Client: My target is a VapC family toxin from a Methanobrevibacter type II toxin-antitoxin system: MKYFLDTTFIVALFVSNDQWHSQSLKVYNRIKNHELVISNLVIAETVTVLKNKLKTKDISEIYNNLGNIFRVIDDNLIFDEAMDIFTKYDSTISFFDAMYVAVSKKEGINEIVSFDSDFDKIDGIVRVH

The starting design is a nanobody: QVQLQESGGGLVQAGGSLRLSCAASGSTSNIATLGWYRQAPGKQRELVAHSLFFGILDYADSVKGRFTISRDNAKNTVYLQMNSLKPEDTAVYYCNALVQDRYTPPYDYWGQGTQVTVSS

Here is the predicted structure of the unmutated complex.
């Protein structure tokens, strides 16, 4: 099975005082034997979110290793598909979330691992939390 | 491939302590988790503790506060310090390494196991 990991899950896993940290460990233990996928945008968003949560040295270490731990999908050609999804849901999900849905659908991934409930309204996507 | 060698099991009285060691060798650069599972007679194998990437530590609720996992990355070795041992901790303890690679499916490697017996 393939799982797309969004930024809320990644941050929860790596930030020990995140409100979802304990749940992220449970979810990770449930999915860790499967193919775990992120996109370039997840990396960018994660580094950005972490600037208020961790020291620069720790953020750099996470950045250097995310692409070695997880399969990274190149999402630089997915903008039109993402915009179609964003429009379909009448801007009620963020464009970042639309990008994650678009890349997941293109890769045949139906499972998005996320603590963001906005994914619950998306046809063809199962949110794992 | 990864080979795992456990040591440190044995017989101990309740309230006592043991320290388990597991040395990982072979192709160790892609180990995502390294740690310990245990299996008591008639029960399923269960997670005890493991070290995840970036120094994240995860413990089963039944051992929190009594067991401490630590990792020496230079030696690719994980240690389990088991304090305040109880008869219900009696089990075979298995070292486990989960290998994850961006290009290959994840794969679990297991040690041969070491018996821990806690007498009342």
């Amino acid at each position: 099975m393939k799982y797309f990991l969004d930024t809320t899950f990644i941050v929860a896993l790596f930030v020990s005082n995140d409100q979802w940290h304990s749940q992220s460990l449970k979810v990770y233990n449930r999915i860790k034997n499967h193919e775990l996928v992120i996109s370039n945008l997840v990396i960018a968003e994660t580094v950005t979110v972490l600037k208020n949560k961790l020291k620069t040295k720790d953020i750099s270490e996470i950045y250097n290793n995310l692409g070695n731990i997880f399969r990274v999908i190149d999402d630089n050609l997915i903008f039109d598909e993402a915009m179609d999804i964003f429009t379909k849901y009448d801007s009620t999900i963020s464009f970042f979330d639309a990008m994650y849905v678009a890349v997941s659908k293109k890769e045949g991934i139906n499972e998005i691992v996320s603590f963001d409930s906005d994914f619950d309204k998306i046809d063809g996507i199962v949110r794992v939390h | 491939q990864v080979q795992l060698q456990e040591s440190g099991g044995g017989l101990v009285q309740a309230g006592g302590s043991l320290r388990l060691s597991c040395a990982a060798s072979g192709s160790t650069s892609n180990i995502a988790t390294l740690g310990w599972y245990r299996q008591a007679p008639g029960k399923q194998r269960e997670l005890v503790a493991h070290s995840l990437f970036f120094g994240i530590l995860d413990y089963a609720d039944s051992v929190k506060g009594r067991f401490t996992i630590s990792r020496d990355n230079a030696k690719n070795t994980v240690y389990l310090q088991m304090n305040s041992l109880k008869p219900e901790d009696t089990a075979v303890y298995y070292c486990n390494a989960l290998v994850q690679d961006r290009y290959t499916p994840p794969y679990d490697y297991w040690g041969q196991g070491t018996q821990v017996t806690v007498s009342s």

How does it sit?

Consultant: Every structure and outcome here is computed, not measured. Numbering is sequential along each chain, with no antibody scheme.

In the binder's CDR2, Phe53 rests on target Leu13, Phe14, Tyr28 and Ile69, Phe54 on target Phe14, Glu61, Ile62, Asn65 and Ile69, and Ile56 on target Phe14. Along a target helix, Tyr28 meets binder Thr33 and Leu52, Asn29 hydrogen-bonds to binder His50 and Asp58, and Lys32 meets binder Tyr37, His50 and Leu98. CDR3 also reaches target Asn33, His34 and Gly67. Each trial modifies the incumbent, the best design so far.

Client: Does the first trial, L52W/I56Q/D58N, favour or disfavour binding?

Consultant: It is predicted to disfavour binding strongly. These CDR2 positions lay against target Tyr28, Phe14 and Leu25, and Asp58 also bonded to target Asn29. The variant has no reliable placement, so the effects of added bulk, added polarity and lost charge cannot be separated.

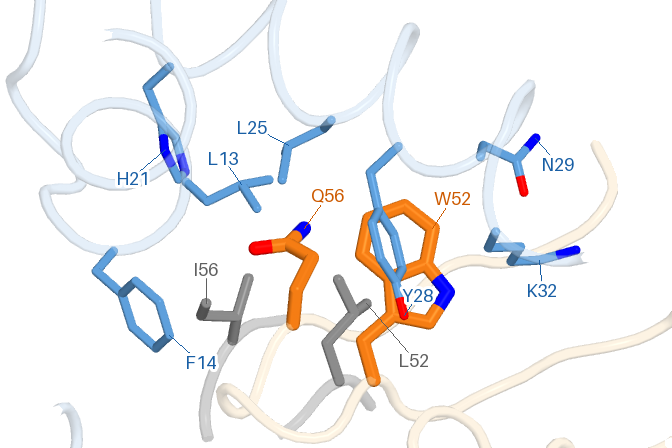
L52W and I56Q near target Phe14 and Tyr28, with old side chains gray, new ones orange and target residues blue. Only one of the repeated predictions is pictured each time, with dashes for its possible hydrogen bonds; the description keeps to bonds found in a majority of the models.

Client: Is L52W/F53V/F54W better, worse or the same as the incumbent?

Consultant: Far worse, by prediction. Valine removes the ring that lay among target Leu13, Phe14, Tyr28 and Ile69, while both its CDR2 neighbours grow. No dependable pose emerges, perhaps because the loop no longer matches this hydrophobic patch.

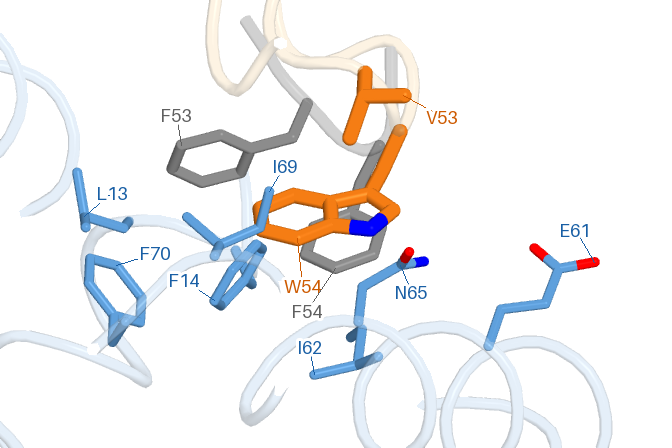
F54W and F53V beside target Leu13, Phe14, Ile62 and Ile69.

Client: Rate F54Y: helps, hurts or neutral?

Consultant: Neutral in the model, and it is not carried forward. The binder sits differently, however: Phe54 lay against target Phe14, Ile62 and their neighbours, whereas Tyr54 makes no lasting contact. The tie therefore does not show that the original site accepts a hydroxyl.

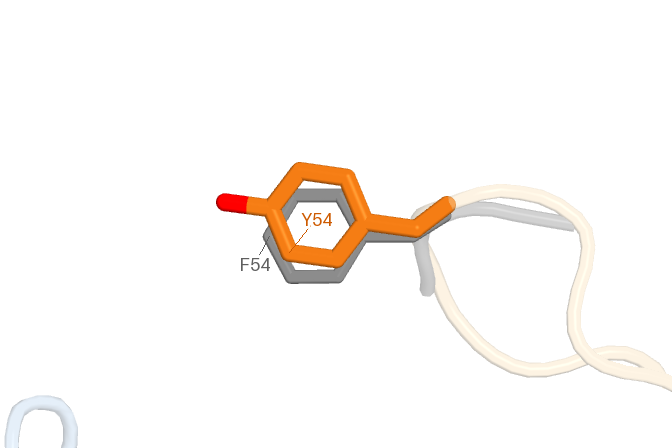
F54Y, with the old binder laid onto the variant's pose and no target residue close enough to draw.

Client: Does D108N make the association less stable?

Consultant: No, predicted stability is about the same, so Asp108 stays. Acid and amide both hydrogen-bond from CDR3 to target Asn33, suggesting that this contact does not need a charge.

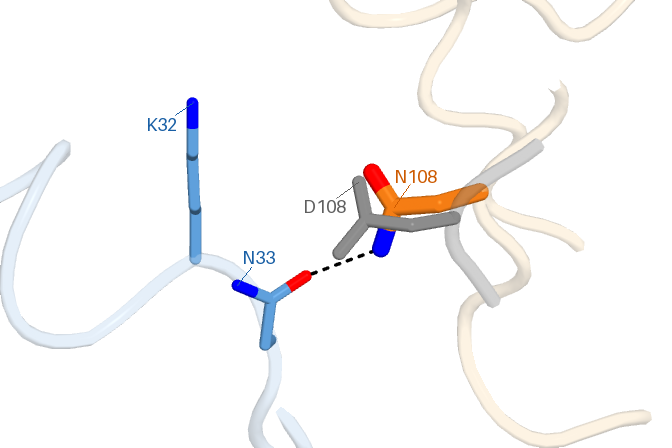
D108N beside target Lys32 and Asn33.

Client: With F53M/L98F/D108N, does the binder become less sticky?

Consultant: Yes, it is modelled as far less sticky, with no trustworthy pose. Flexible methionine replaces the ring on target Phe14 and Ile69, and phenylalanine replaces the CDR3 leucine against target Lys32. Since D108N alone is neutral, suspicion falls on those two changes.

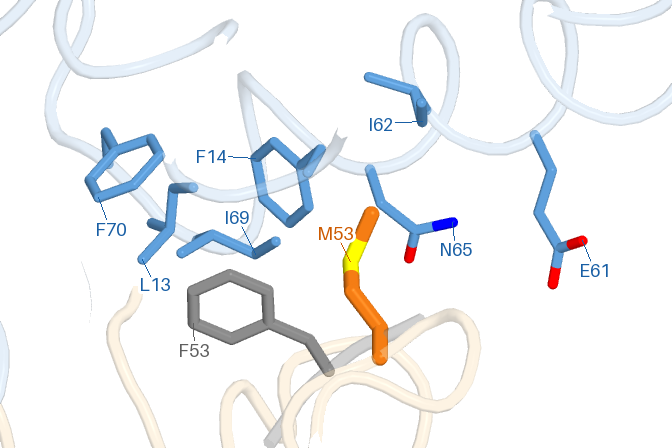
F53M among target Leu13, Phe14, Ile69 and Phe70.

Client: How would T33W/D58I change the interaction?

Consultant: It is expected to weaken it greatly. Tryptophan may crowd target Tyr28, where CDR1's small Thr33 rested, and isoleucine cannot reproduce Asp58's hydrogen bond to target Asn29. Without a credible pose, both explanations remain inferences.

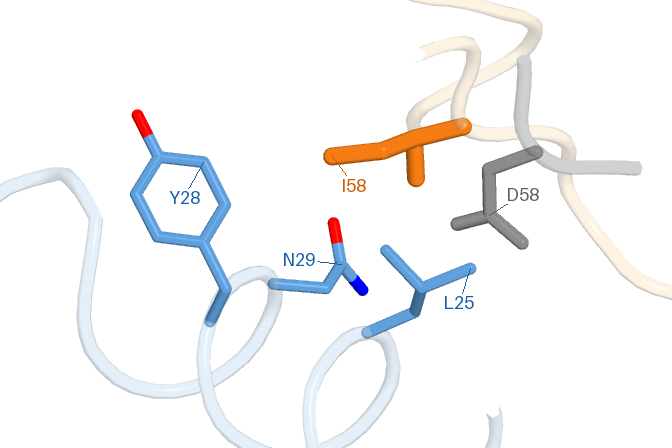
D58I near target Leu25, Tyr28 and Asn29.

Client: Does L52I/F53W favour or disfavour binding?

Consultant: It favours predicted binding and becomes the incumbent. Ile52 keeps leucine's contact with target Tyr28. Trp53 retains target Leu13, Phe14 and Ile69, trading Tyr28 for Phe70. Elsewhere, binder Ile56 reaches target Leu13, while binder Gln100 loses its hydrogen bonds to target Tyr28 and the Lys32 backbone. The larger ring may fill the patch better, but this trial does not separate the changes.

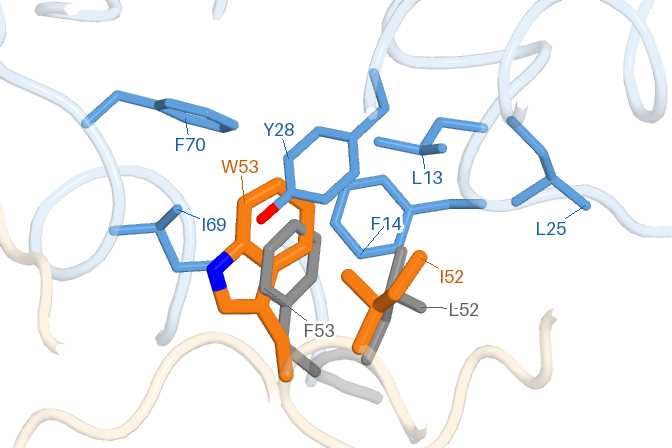
F53W and L52I with target Phe14, Tyr28, Ile69 and Phe70.

Client: Is I56L/Q100N/R102T better, worse or the same?

Consultant: The prediction is far worse, with no settled placement. Ile56 touched target Leu13 and Phe14, while CDR3's Gln100 and Arg102 bonded to the target backbone at His34 and Gly67. The shorter CDR3 side chains may not span those gaps.

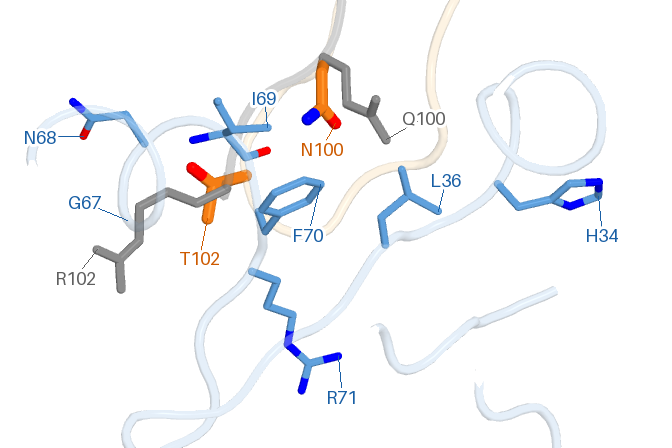
Q100N and R102T laid onto the earlier pose, near target His34, Gly67 and Asn68.

Client: Does R102Y/P106G/D108S help, hurt or do neither?

Consultant: It hurts badly in the model, leaving the pose uncertain. In CDR3, Arg102 bonded to target Gly67 and Asn68, Pro106 lay on target Asn33 and His34, and Asp108 bonded to that same asparagine. Glycine may loosen the loop just as its polar contacts are altered.

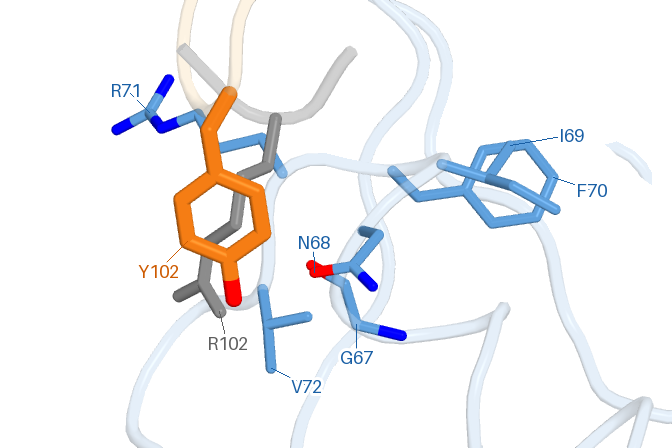
R102Y laid onto the earlier pose, beside target Gly67 through Val72.

Client: Does I56Y make the association less stable?

Consultant: Yes, far less stable as computed, and this single change is responsible. Ile56 sat against target Leu13 and Phe14. A tyrosine ring is plausibly too large there, though there is no reliable pose to confirm crowding.

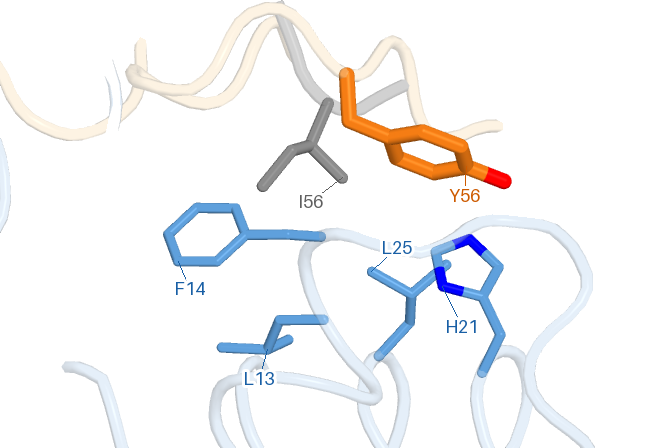
I56Y near target Leu13, Phe14, His21 and Leu25.

Client: Is the binder less sticky with F54L/D58P?

Consultant: Yes, it is predicted to be much less sticky and cannot be placed convincingly. Leucine offers less surface than Phe54 did to target Phe14 and Ile62. Proline removes the side chain that bonded to target Asn29 and may distort the binder's backbone.

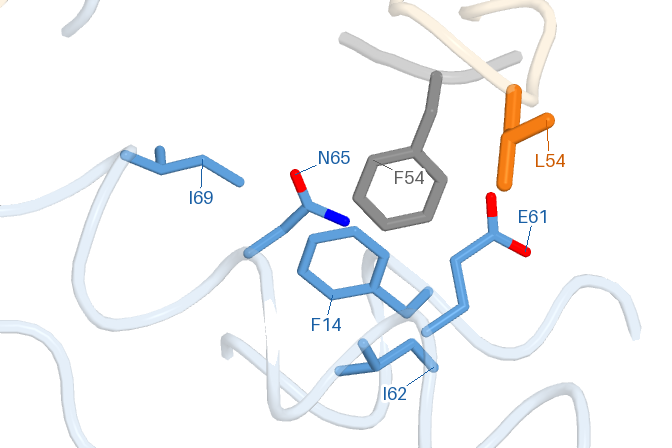
F54L laid onto the earlier pose, near target Phe14, Ile62 and Asn65.

Client: What would I56T/V99T/R102K do to the interaction?

Consultant: It is expected to strengthen it, and all three changes join the incumbent. Thr56 exchanges hydrophobic packing for a hydrogen bond to the backbone of target Leu13, which may suit a small hydroxyl side chain. Lys102 keeps the backbone pairing with target Asn68 but lacks arginine's bond to target Gly67. Binder position 99 makes no steady contact either way. Binder Gln100 recovers its bonds to target Tyr28 and Lys32, Phe54 regains target Ile69, and Trp53 leaves target Leu13. No single change can take the credit.

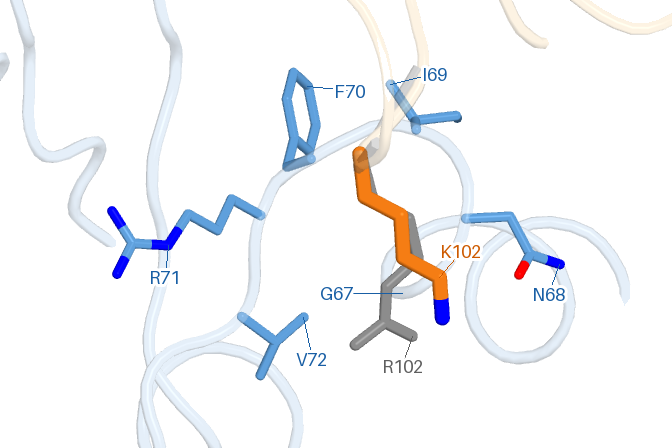
R102K alongside target Gly67, Asn68 and Ile69.

Client: How do you rate T56R/P106M?

Consultant: It hurts predicted binding severely, and no clear pose results. A long, charged arginine replaces the threonine bonded to target Leu13, and methionine replaces the rigid ring on target Asn33 and His34. Crowding in CDR2 or a looser CDR3 could explain it.

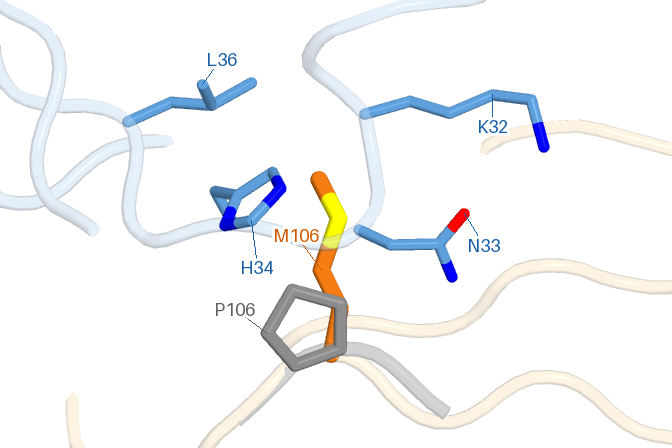
P106M laid onto the earlier pose, near target Asn33 and His34.

Client: Does A32G/T33Q/K102R favour or disfavour binding?

Consultant: It heavily disfavours modelled binding. In the binder's CDR1, Ala32 grazed target Tyr28 and Thr33 rested on it, while CDR3's Lys102 paired with target Asn68. Extra flexibility and a longer side chain may unsettle CDR1, but the placement is too doubtful to tell.

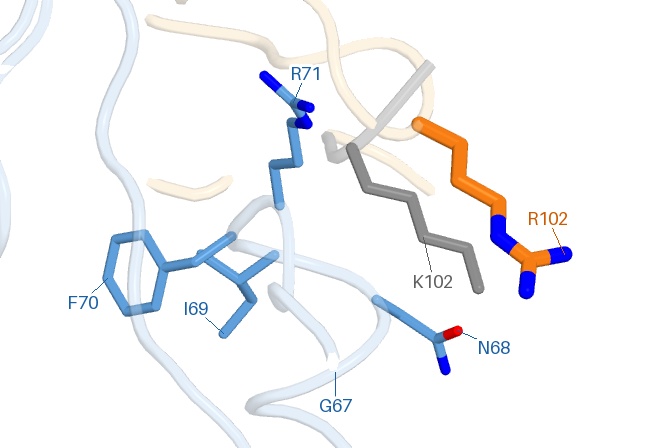
K102R laid onto the earlier pose, beside target Gly67 through Arg71.

Client: Is I52L/K102R better, worse or the same as the incumbent?

Consultant: Worse, the prediction says. Both changes restore starting residues. Leu52 still touches target Tyr28, and Arg102 keeps the backbone pairing, bonds to target Gly67 and lies against target Asn68 and Val72. However, binder Thr56 loses its bond to target Leu13, which may outweigh arginine's added contacts.

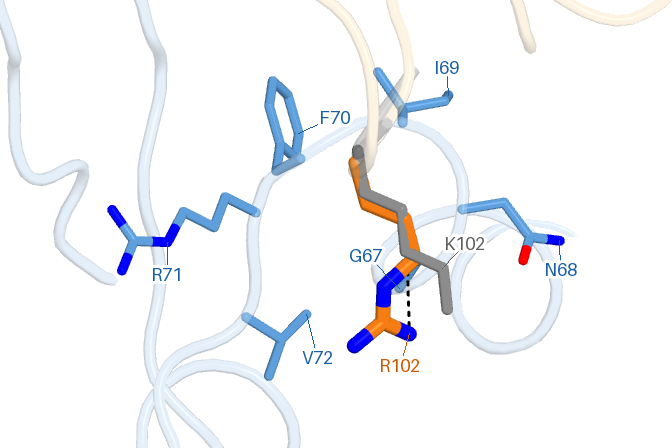
K102R with target Gly67, Asn68 and Val72.

Client: Rate D101H: helps, hurts or neutral?

Consultant: It helps in the model and is carried forward. Like the aspartate, His101 only brushes target Asn68 and Ile69, but its neighbour Lys102 gains a backbone-to-backbone hydrogen bond with target Ile69. The benefit may be indirect, through the way CDR3 lies.

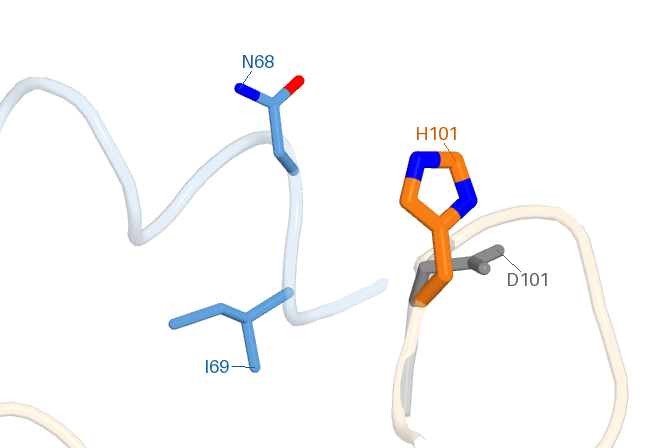
D101H next to target Asn68 and Ile69.

Client: Does F54D/D58T make the association less stable?

Consultant: Yes, computed stability falls sharply, and the binder sits differently. Asp54 bonds to target Ser22, away from the phenylalanine's site around target Phe14 and Ile62. Thr58 touches target Lys26 instead of Leu25 and Asn29. Burying a carboxylate in the hydrophobic patch is probably costly, though either change may contribute.

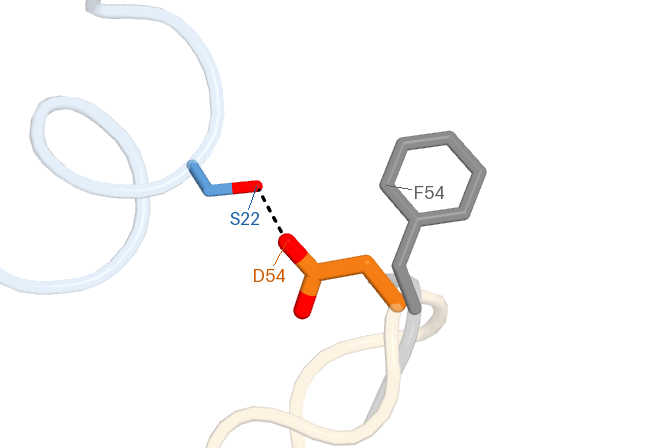
F54D near target Ser22, with the old binder laid onto the variant's pose.

Client: With F54L/P106G, does the binder become less sticky?

Consultant: Yes, far less sticky by prediction. Leu54 keeps most of phenylalanine's partners but misses target Ile69. Gly106 makes a backbone bond to target Asn33 in place of proline's packing, and binder Pro105 takes up target His34. Binder His50 and Lys102 also lose their packing against target Lys32 and Asn68, respectively, suggesting a looser fit overall.

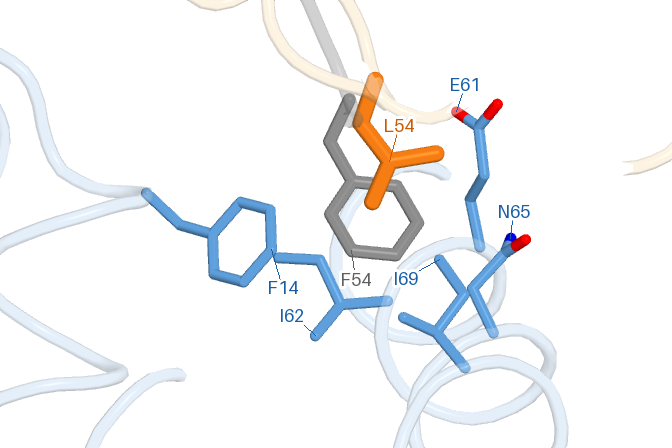
F54L among target Phe14, Glu61, Ile62, Asn65 and Ile69.

Client: Which design comes out best?

Consultant: The one carrying L52I/F53W/I56T/V99T/D101H/R102K, predicted to be far better than the start, with a confidently modelled interface: QVQLQESGGGLVQAGGSLRLSCAASGSTSNIATLGWYRQAPGKQRELVAHSIWFGTLDYADSVKGRFTISRDNAKNTVYLQMNSLKPEDTAVYYCNALTQHKYTPPYDYWGQGTQVTVSS

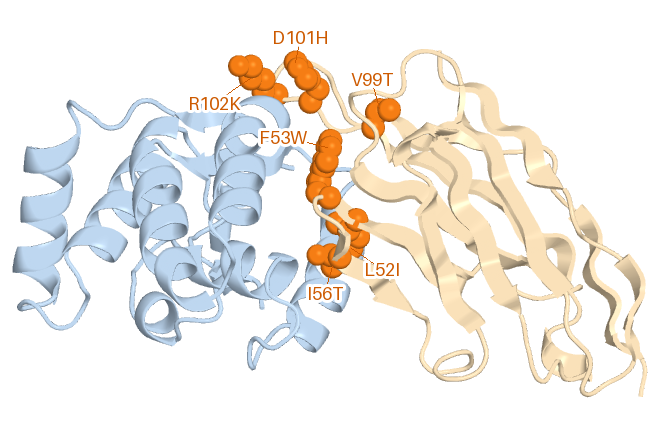
The final complex, with the target pale blue, the binder pale orange and side chains that differ from the start as orange spheres.

Client: What does this target want from a binder?

Consultant: The predictions favour aromatic residues at binder positions 53 and 54, tryptophan and phenylalanine, over target Phe14 and Ile69. Beside them they favour compact side chains: Thr33 and Ile52 on target Tyr28, and Thr56 bonded to the backbone of target Leu13.

Polar binder residues line the target helix and the loop after it. Gln100 bonds to target Tyr28, His50 and Asp58 to target Asn29, Tyr37 to target Lys32, and Asp108 to target Asn33, where asparagine does about as well. In CDR3, the predictions favour His101, the Lys102 backbone paired with target Asn68 and Ile69, and Pro106 against target Asn33 and His34.

They disfavour tyrosine at binder position 56. Variants that remove the ring at 53 or 54, enlarge Thr33, or replace Asp58 or Pro106 also fare badly, but those changes always come with others, so each warning is less certain.